Biochemist: The target is an acyl carrier protein from Actinomycetes, and the binder is a 64-residue minibinder.

Target: MPPSEAVEPAPAAQANNEGDDVVDRPTARAIRSDLQSDLARVLYCDETDLSDDATFVELGLDSILGLEFLASINARYGIRENIDAVYEHPTLAQLTQYLAQRVSAQAGDR

Starting binder: PKELLESEEFREATLEMAAEDPEEAKKFIKEISKAVHEEGSEEAIELFLGMKKAVDDAIDAINN

The two are predicted to dock like this:
Amino acid sequence: MPPSEAVEPAPAAQANNEGDDVVDRPTARAIRSDLQSDLARVLYCDETDLSDDATFVELGLDSILGLEFLASINARYGIRENIDAVYEHPTLAQLTQYLAQRVSAQAGDR
Amino acid sequence: PKELLESEEFREATLEMAAEDPEEAKKFIKEISKAVHEEGSEEAIELFLGMKKAVDDAIDAINN
Repeated sequence: MPPSEAVEPAPAAQANNEGDDVVDRPTARAIRSDLQSDLARVLYCDETDLSDDATFVELGLDSILGLEFLASINARYGIRENIDAVYEHPTLAQLTQYLAQRVSAQAGDR
Repeated sequence: PKELLESEEFREATLEMAAEDPEEAKKFIKEISKAVHEEGSEEAIELFLGMKKAVDDAIDAINN
């Protein structure tokens, strides 16, 4: 039984979609936890008050505190996102997904 | 709010509040943030973020 087939071709159709989720699951989970902790610190609120689907504005984040939140993210992951990342992905769920992709791309490079 | 954030007396009082009653200091910081958001210049924003960091560091020092 040559193992060469198991190494390469099978990923085609379905695994590509599911593979992205599976490979990123531990990273996304860690990022979500990090963001929740950082945002709670920035806003001085309880982590349990931070719904995945509420917008940051609904949670009480203003443009000034948003700068602090962004700085925490950039420092933690060694990246240089601008504030547009927060506006374009205005919930914890959306920002987590974006950063998981962003961080995975950077890790693949090095 | 810039003139207030430049006041050494104000900064010292705020840091003292952080040491004595961290929850009150957090509420106070949030109120200052709103004032800076409404009328803050770029300089006021910088002063505010510096003060918030100092307050957060002071609170962390108590916990550790």

Where is the site?

Structural biologist: The binder's third and fourth helices cover a patch that includes the target's helical V42, I64, L65 and E68, and its loop residues Y44, D62 and S63. Every structure and change in binding here is computed, not measured.

Biochemist: The first step is I29M+D56V. Binder I29 rests on target Y44, while binder D56 hydrogen-bonds to that tyrosine near target E68. Is the pair harmful or helpful?

Structural biologist: Very harmful, by prediction, and no reliable pose emerges. Valine cannot make the hydrogen bond, and methionine may fit the ring less well, but either could be responsible.

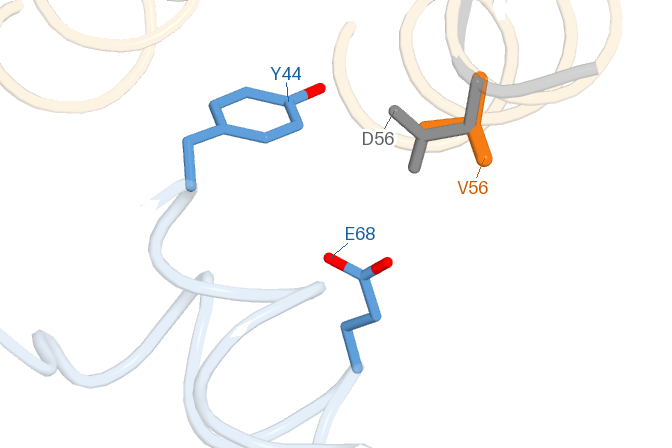
D56V overlaid on the parent's pose near target Y44 and E68, with the old side chain gray, the new one orange and target residues blue. In every panel, a dashed line is a polar contact in that particular model; some don't hold up in repeat predictions, and the text doesn't count them.

Biochemist: H37D replaces a histidine that hydrogen-bonds to target S63. What happens to binding strength?

Structural biologist: Predicted strength increases, so this becomes the parent sequence. D37 lies against target I64, and binder K30 gains a hydrogen bond to the backbone of target L43. The shorter side chain may let the helix settle more closely.

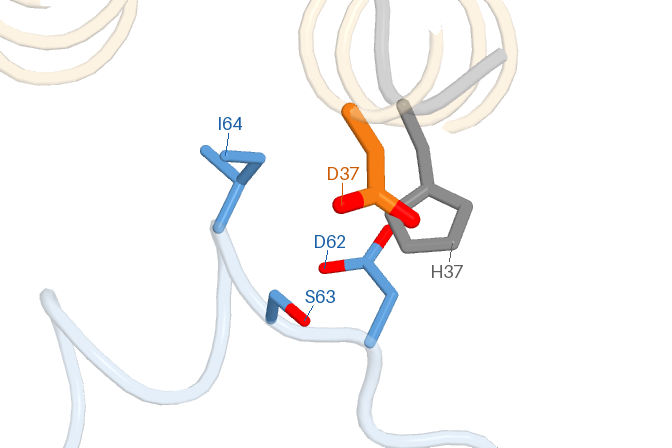
H37D with target D62, S63 and I64.

Biochemist: In L49Y+D56M, the leucine only grazes target I64, L67 and E68, and the aspartate bonds to target Y44. What is the outlook for complex formation?

Structural biologist: It is predicted to be strongly disfavoured, with no dependable pose. Tyrosine may be too bulky, and position 56 again loses its polar group, though neither effect is isolated.

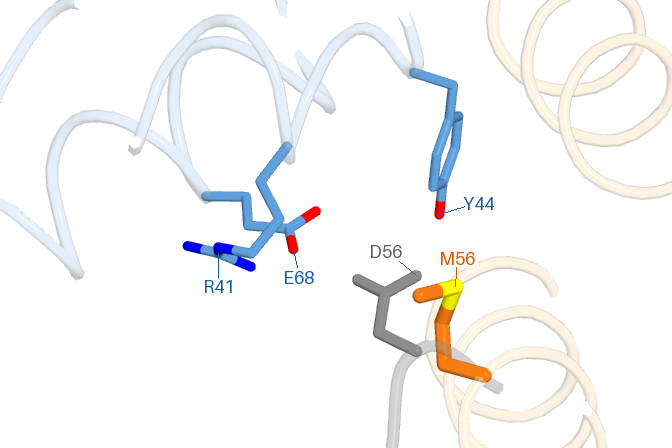
D56M with target R41, Y44 and E68.

Biochemist: Binder D57 just brushes target R41. Is D57Q likely to make the binder stickier?

Structural biologist: No, likely about unchanged, and the parent sequence stays. Glutamine makes no lasting target contact, suggesting the aspartate's charge contributes little.

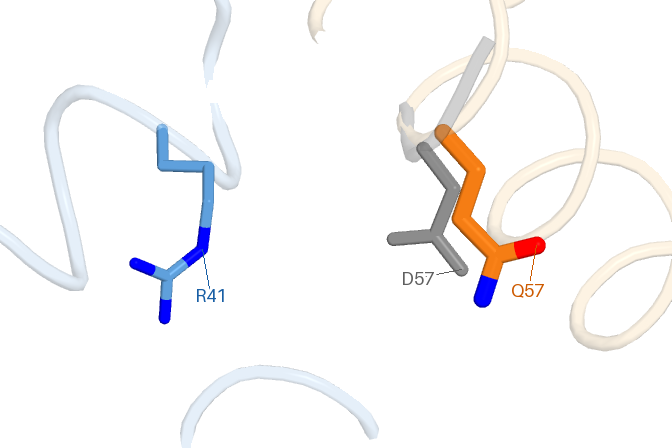
D57Q with target R41.

Biochemist: Does binding rise with D57L, at that same glancing contact?

Structural biologist: No, it stays roughly flat in the prediction, and we keep aspartate. Leucine finds no stable partner either, so the position seems peripheral.

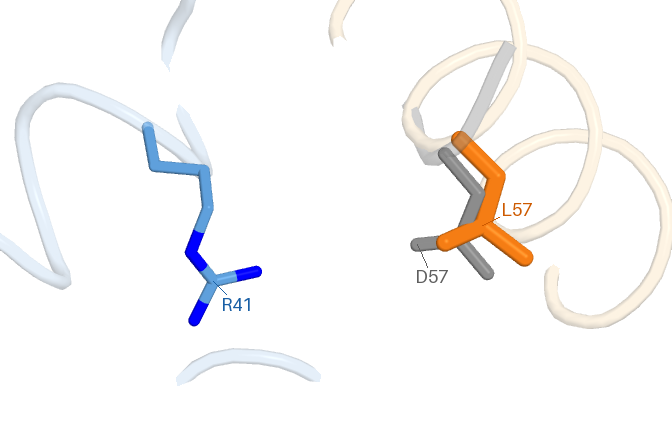
D57L with target R41.

Biochemist: Take D37G+K52L. D37 touches target I64. K52 bonds to the target's V42 backbone, lies along Y44 and L65, and forms a salt bridge with E68. Does the pair raise, lower or preserve binding?

Structural biologist: It lowers predicted binding sharply, leaving the pose uncertain. Leucine cannot supply lysine's polar contacts, and glycine may loosen the helix, so both are suspects.

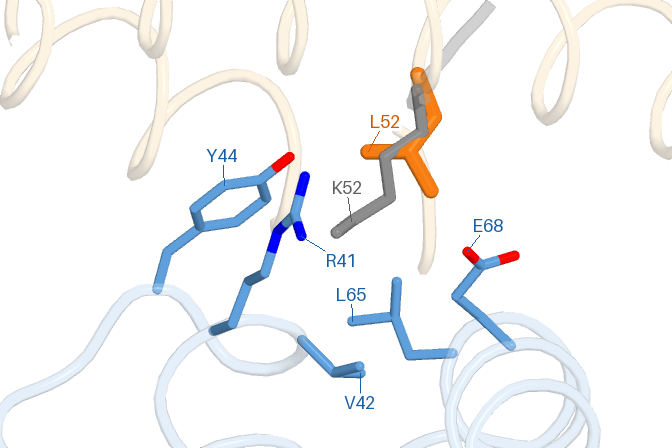
K52L with target R41, V42, Y44, L65 and E68.

Biochemist: K30V+K52R changes that lysine and the one contacting target Y44 and the L43 backbone. Harmful or helpful?

Structural biologist: Predicted to be very harmful. R52 keeps the salt bridge and bonds to the target's Y44 and R41 and V42 backbone. However, V30 loses the backbone bond and scarcely reaches Y44, while binder residues 48 and 52 both leave target L65. Extra hydrogen bonds apparently cannot offset those losses.

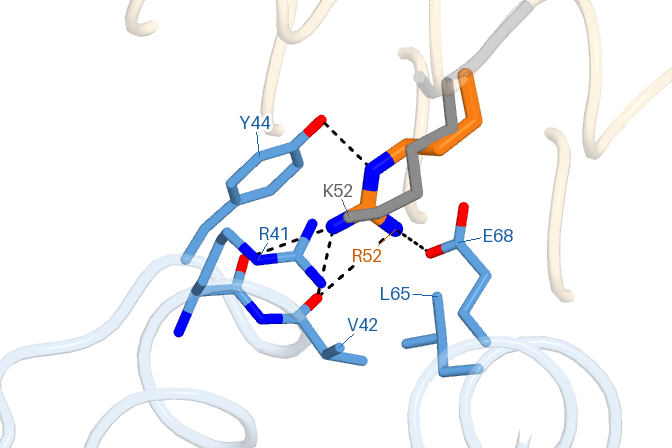
K52R with target R41, V42, Y44, L65 and E68.

Biochemist: With I29P+F48W, the isoleucine sits on target Y44 and the phenylalanine on target I64 and L65. How does binding strength respond?

Structural biologist: Computed strength decreases greatly, and no pose is convincing. Proline could disrupt the helix, and tryptophan could crowd the hydrophobic patch.

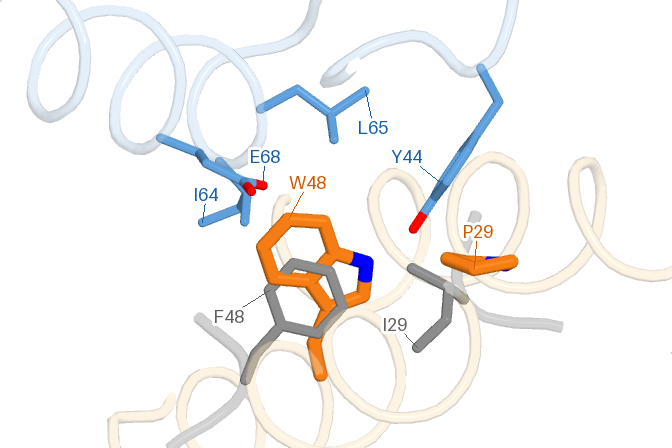
F48W and I29P with target Y44, I64, L65 and E68.

Biochemist: K26A+F48M alters that phenylalanine and a lysine lying against target Y44. What about complex formation?

Structural biologist: It is predicted to be disfavoured. A26 still touches Y44. M48 keeps target I64 but loses L65, while binder L49 now leans on I64. Smaller side chains may cover the site less well, though their shares are unknown.

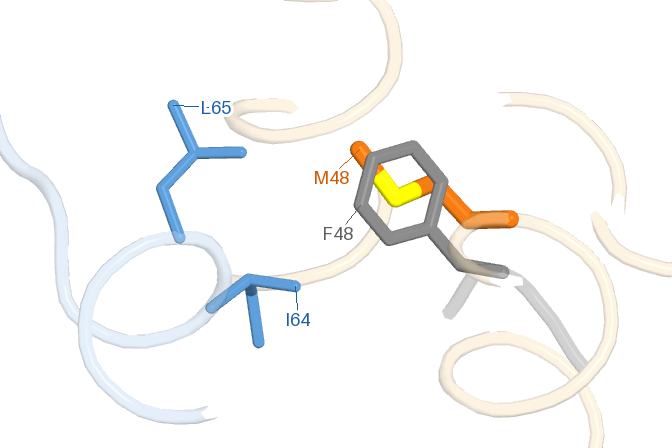
F48M with target I64 and L65.

Biochemist: In S33I+K52H, the serine hydrogen-bonds to target D62 and touches L65, and the lysine bridges the target's V42 backbone and E68. Stickier?

Structural biologist: No, predicted to be far less sticky, with no trustworthy pose. Isoleucine cannot hydrogen-bond to D62, and histidine, shorter and mostly uncharged, probably cannot replace lysine.

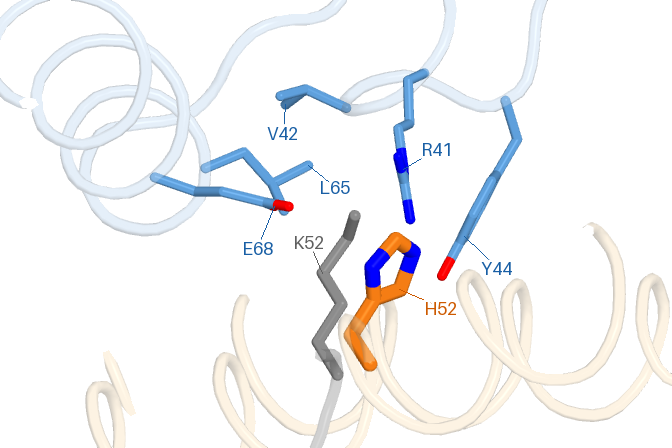
K52H overlaid on the parent's pose, with target R41, V42, Y44, L65 and E68.

Biochemist: E38L+I62V changes two binder residues with no steady hold on the target. Does binding rise?

Structural biologist: Yes, predicted binding rises, and both mutations enter the parent sequence. Neither new residue engages the target, so contacts do not explain it. An effect on the binder's own fold is possible.

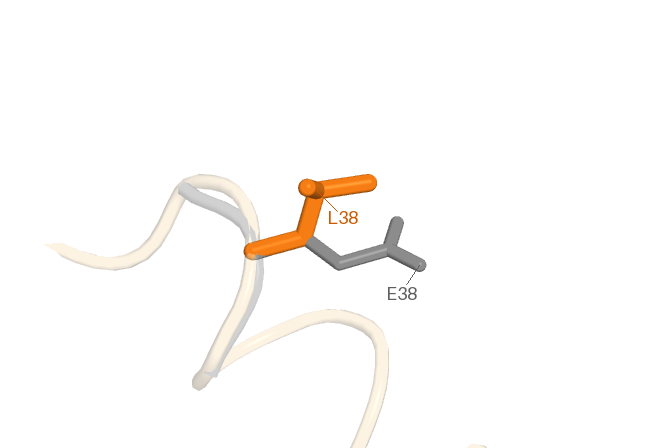
E38L, with no target residue near enough to be drawn.

Biochemist: Consider K30E+D37E. K30 contacts target Y44 and the L43 backbone, and D37 sits on target I64 near the similarly charged D62. Is binding raised, lowered or preserved?

Structural biologist: Greatly lowered in the model, and the pose is unresolved. Glutamate cannot donate lysine's hydrogen bond, and a longer acid at 37 might worsen repulsion from D62.

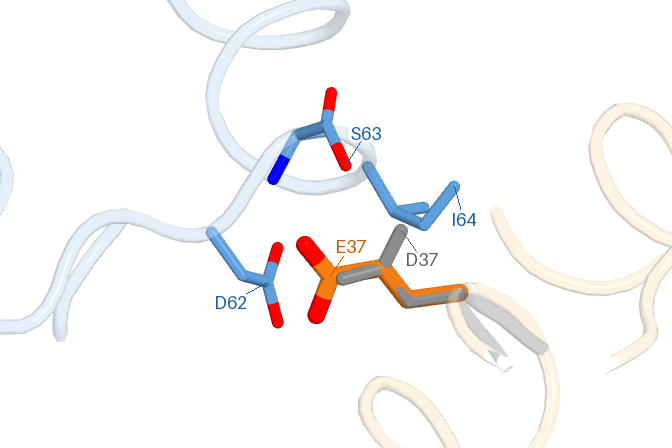
D37E overlaid on the parent's pose, with target D62, S63 and I64.

Biochemist: K30S+F48Y changes that same lysine and the ring on target I64 and L65. Harmful or helpful?

Structural biologist: Very harmful, the prediction says. S30 loses the backbone bond and hardly reaches target Y44, Y48 retains only I64, and binder K52 loses its bond to target V42. Serine seems too short, and tyrosine's hydroxyl may suit the nonpolar patch poorly.

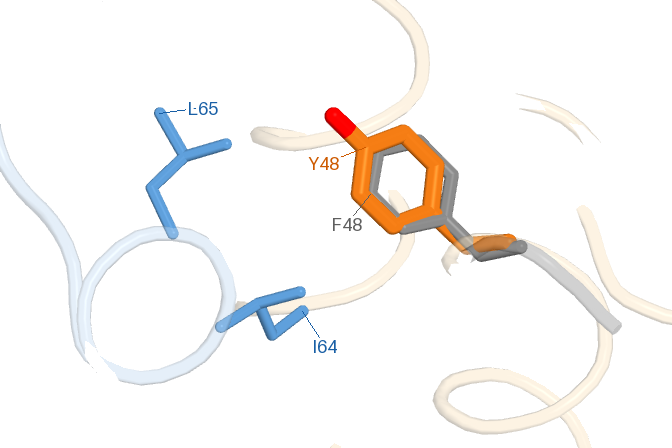
F48Y with target I64 and L65.

Biochemist: S33H alone replaces the serine contacting target D62 and L65. What is the impact on binding strength?

Structural biologist: Predicted strength is essentially unaffected, so the parent sequence stands. H33 keeps both contacts and adds target I64, and binder L49 settles on target I64 and L67. But binder K30 loses its backbone bond, so gains and losses may cancel.

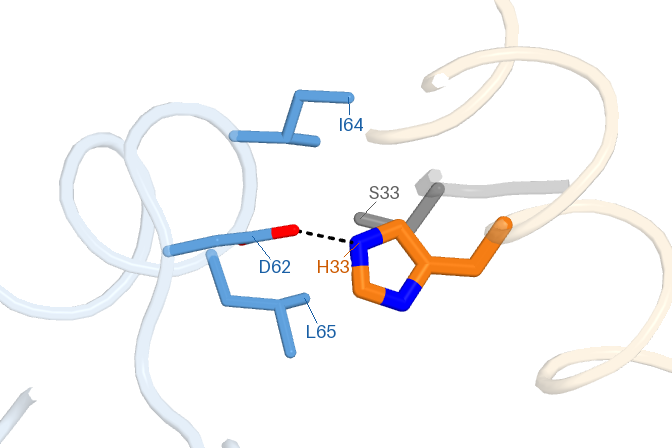
S33H with target D62, I64 and L65.

Biochemist: S33H+D57E pairs that mutation with one at an aspartate that now has no persistent target contact. How does complex formation fare?

Structural biologist: It is predicted to be favoured, and both mutations join the parent sequence. H33 and L49 make the contacts just described, and K52 adds a bond to the target's R41 backbone. K30's backbone bond goes, as do binder V36's contact with I64 and F48's with L65. Since S33H alone is neutral, E57 seems to matter alongside it. It makes no steady target contact, so it may act indirectly, perhaps because glutamate favours helices more than aspartate does.

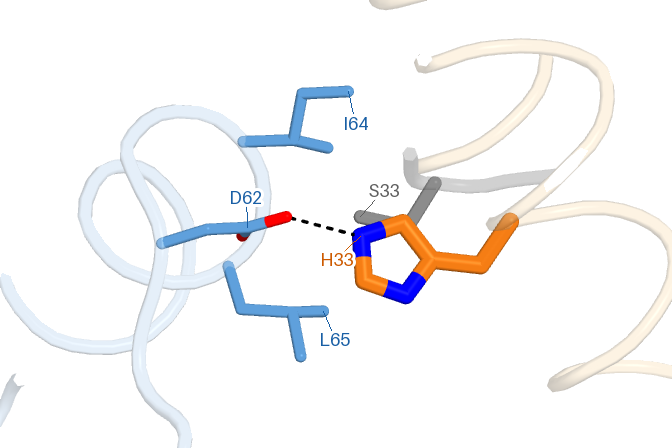
S33H with target D62, I64 and L65.

Biochemist: For D37Y+K52E, D37 lies on target I64 near D62, and K52 holds the target's R41 and V42 backbone and E68. Is the binder likely to be stickier?

Structural biologist: No, likely much less sticky, and the model finds no credible pose. E52 would put a negative charge against E68, and tyrosine may overfill position 37.

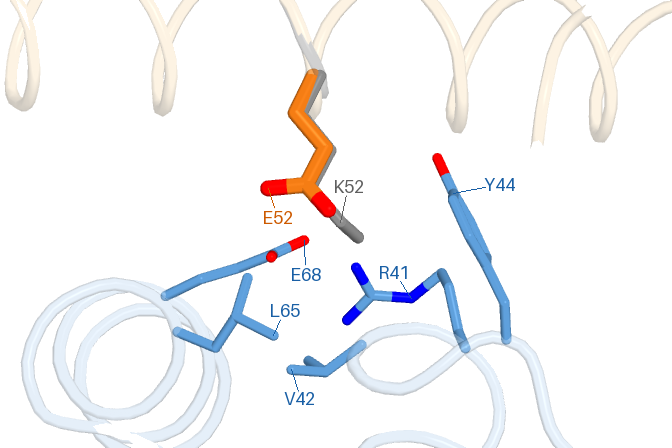
K52E overlaid on the parent's pose, with target R41, V42, Y44, L65 and E68.

Biochemist: K26E+H33S changes the lysine on target Y44 and the histidine on target D62, I64 and L65. Does binding rise?

Structural biologist: No, it is expected to fall. E26 still touches Y44, and S33 keeps D62 and L65. Binder V36 and F48 regain their lost contacts, but L49 leaves I64 and L67, and K52 loses the R41 backbone. That rearrangement or the charge reversal could account for it.

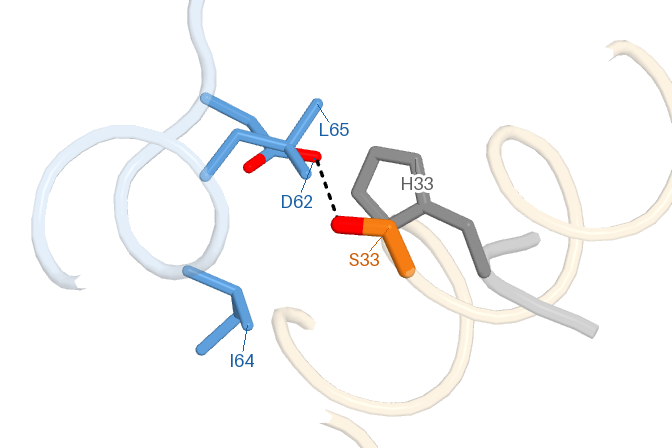
H33S with target D62, I64 and L65.

Biochemist: Which design is best overall?

Structural biologist: The one carrying S33H+H37D+E38L+D57E+I62V. It is predicted to bind far better than the start, with a confidently modelled interface.

Final binder: PKELLESEEFREATLEMAAEDPEEAKKFIKEIHKAVDLEGSEEAIELFLGMKKAVDEAIDAVNN

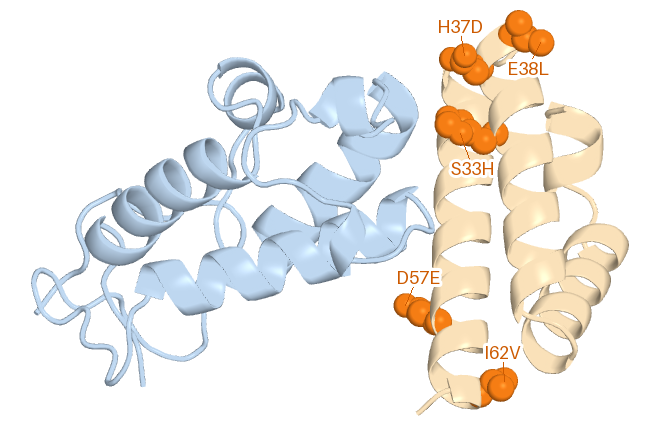
The final complex, with the target pale blue, the binder pale orange and side chains that differ from the start as orange spheres.

Biochemist: So what does this target want from a binder?

Structural biologist: The predictions favour keeping binder K52, whose long chain crosses target Y44 and L65 while its amine reaches backbone carbonyls and E68. Binder K26, I29 and K30 surround Y44, and D56 hydrogen-bonds to it, also forming a salt bridge with target R41 in the final model. Target I64 and L67 take hydrophobic cover, with binder I45, F48 and L49 on the first and L49 on the second. Position 33 suits a hydrogen-bonding partner for target D62, best as histidine accompanied by E57, and position 37 suits a short aspartate. Binder L38 and V62 appear to help as a pair without contacting the target.

The predictions argue against replacing K52, even with arginine, shortening or reversing the charge of K26 or K30, making position 56 nonpolar, exchanging F48, or putting proline in a contact helix. Those warnings all come from paired mutations, so the cost of each alone remains uncertain.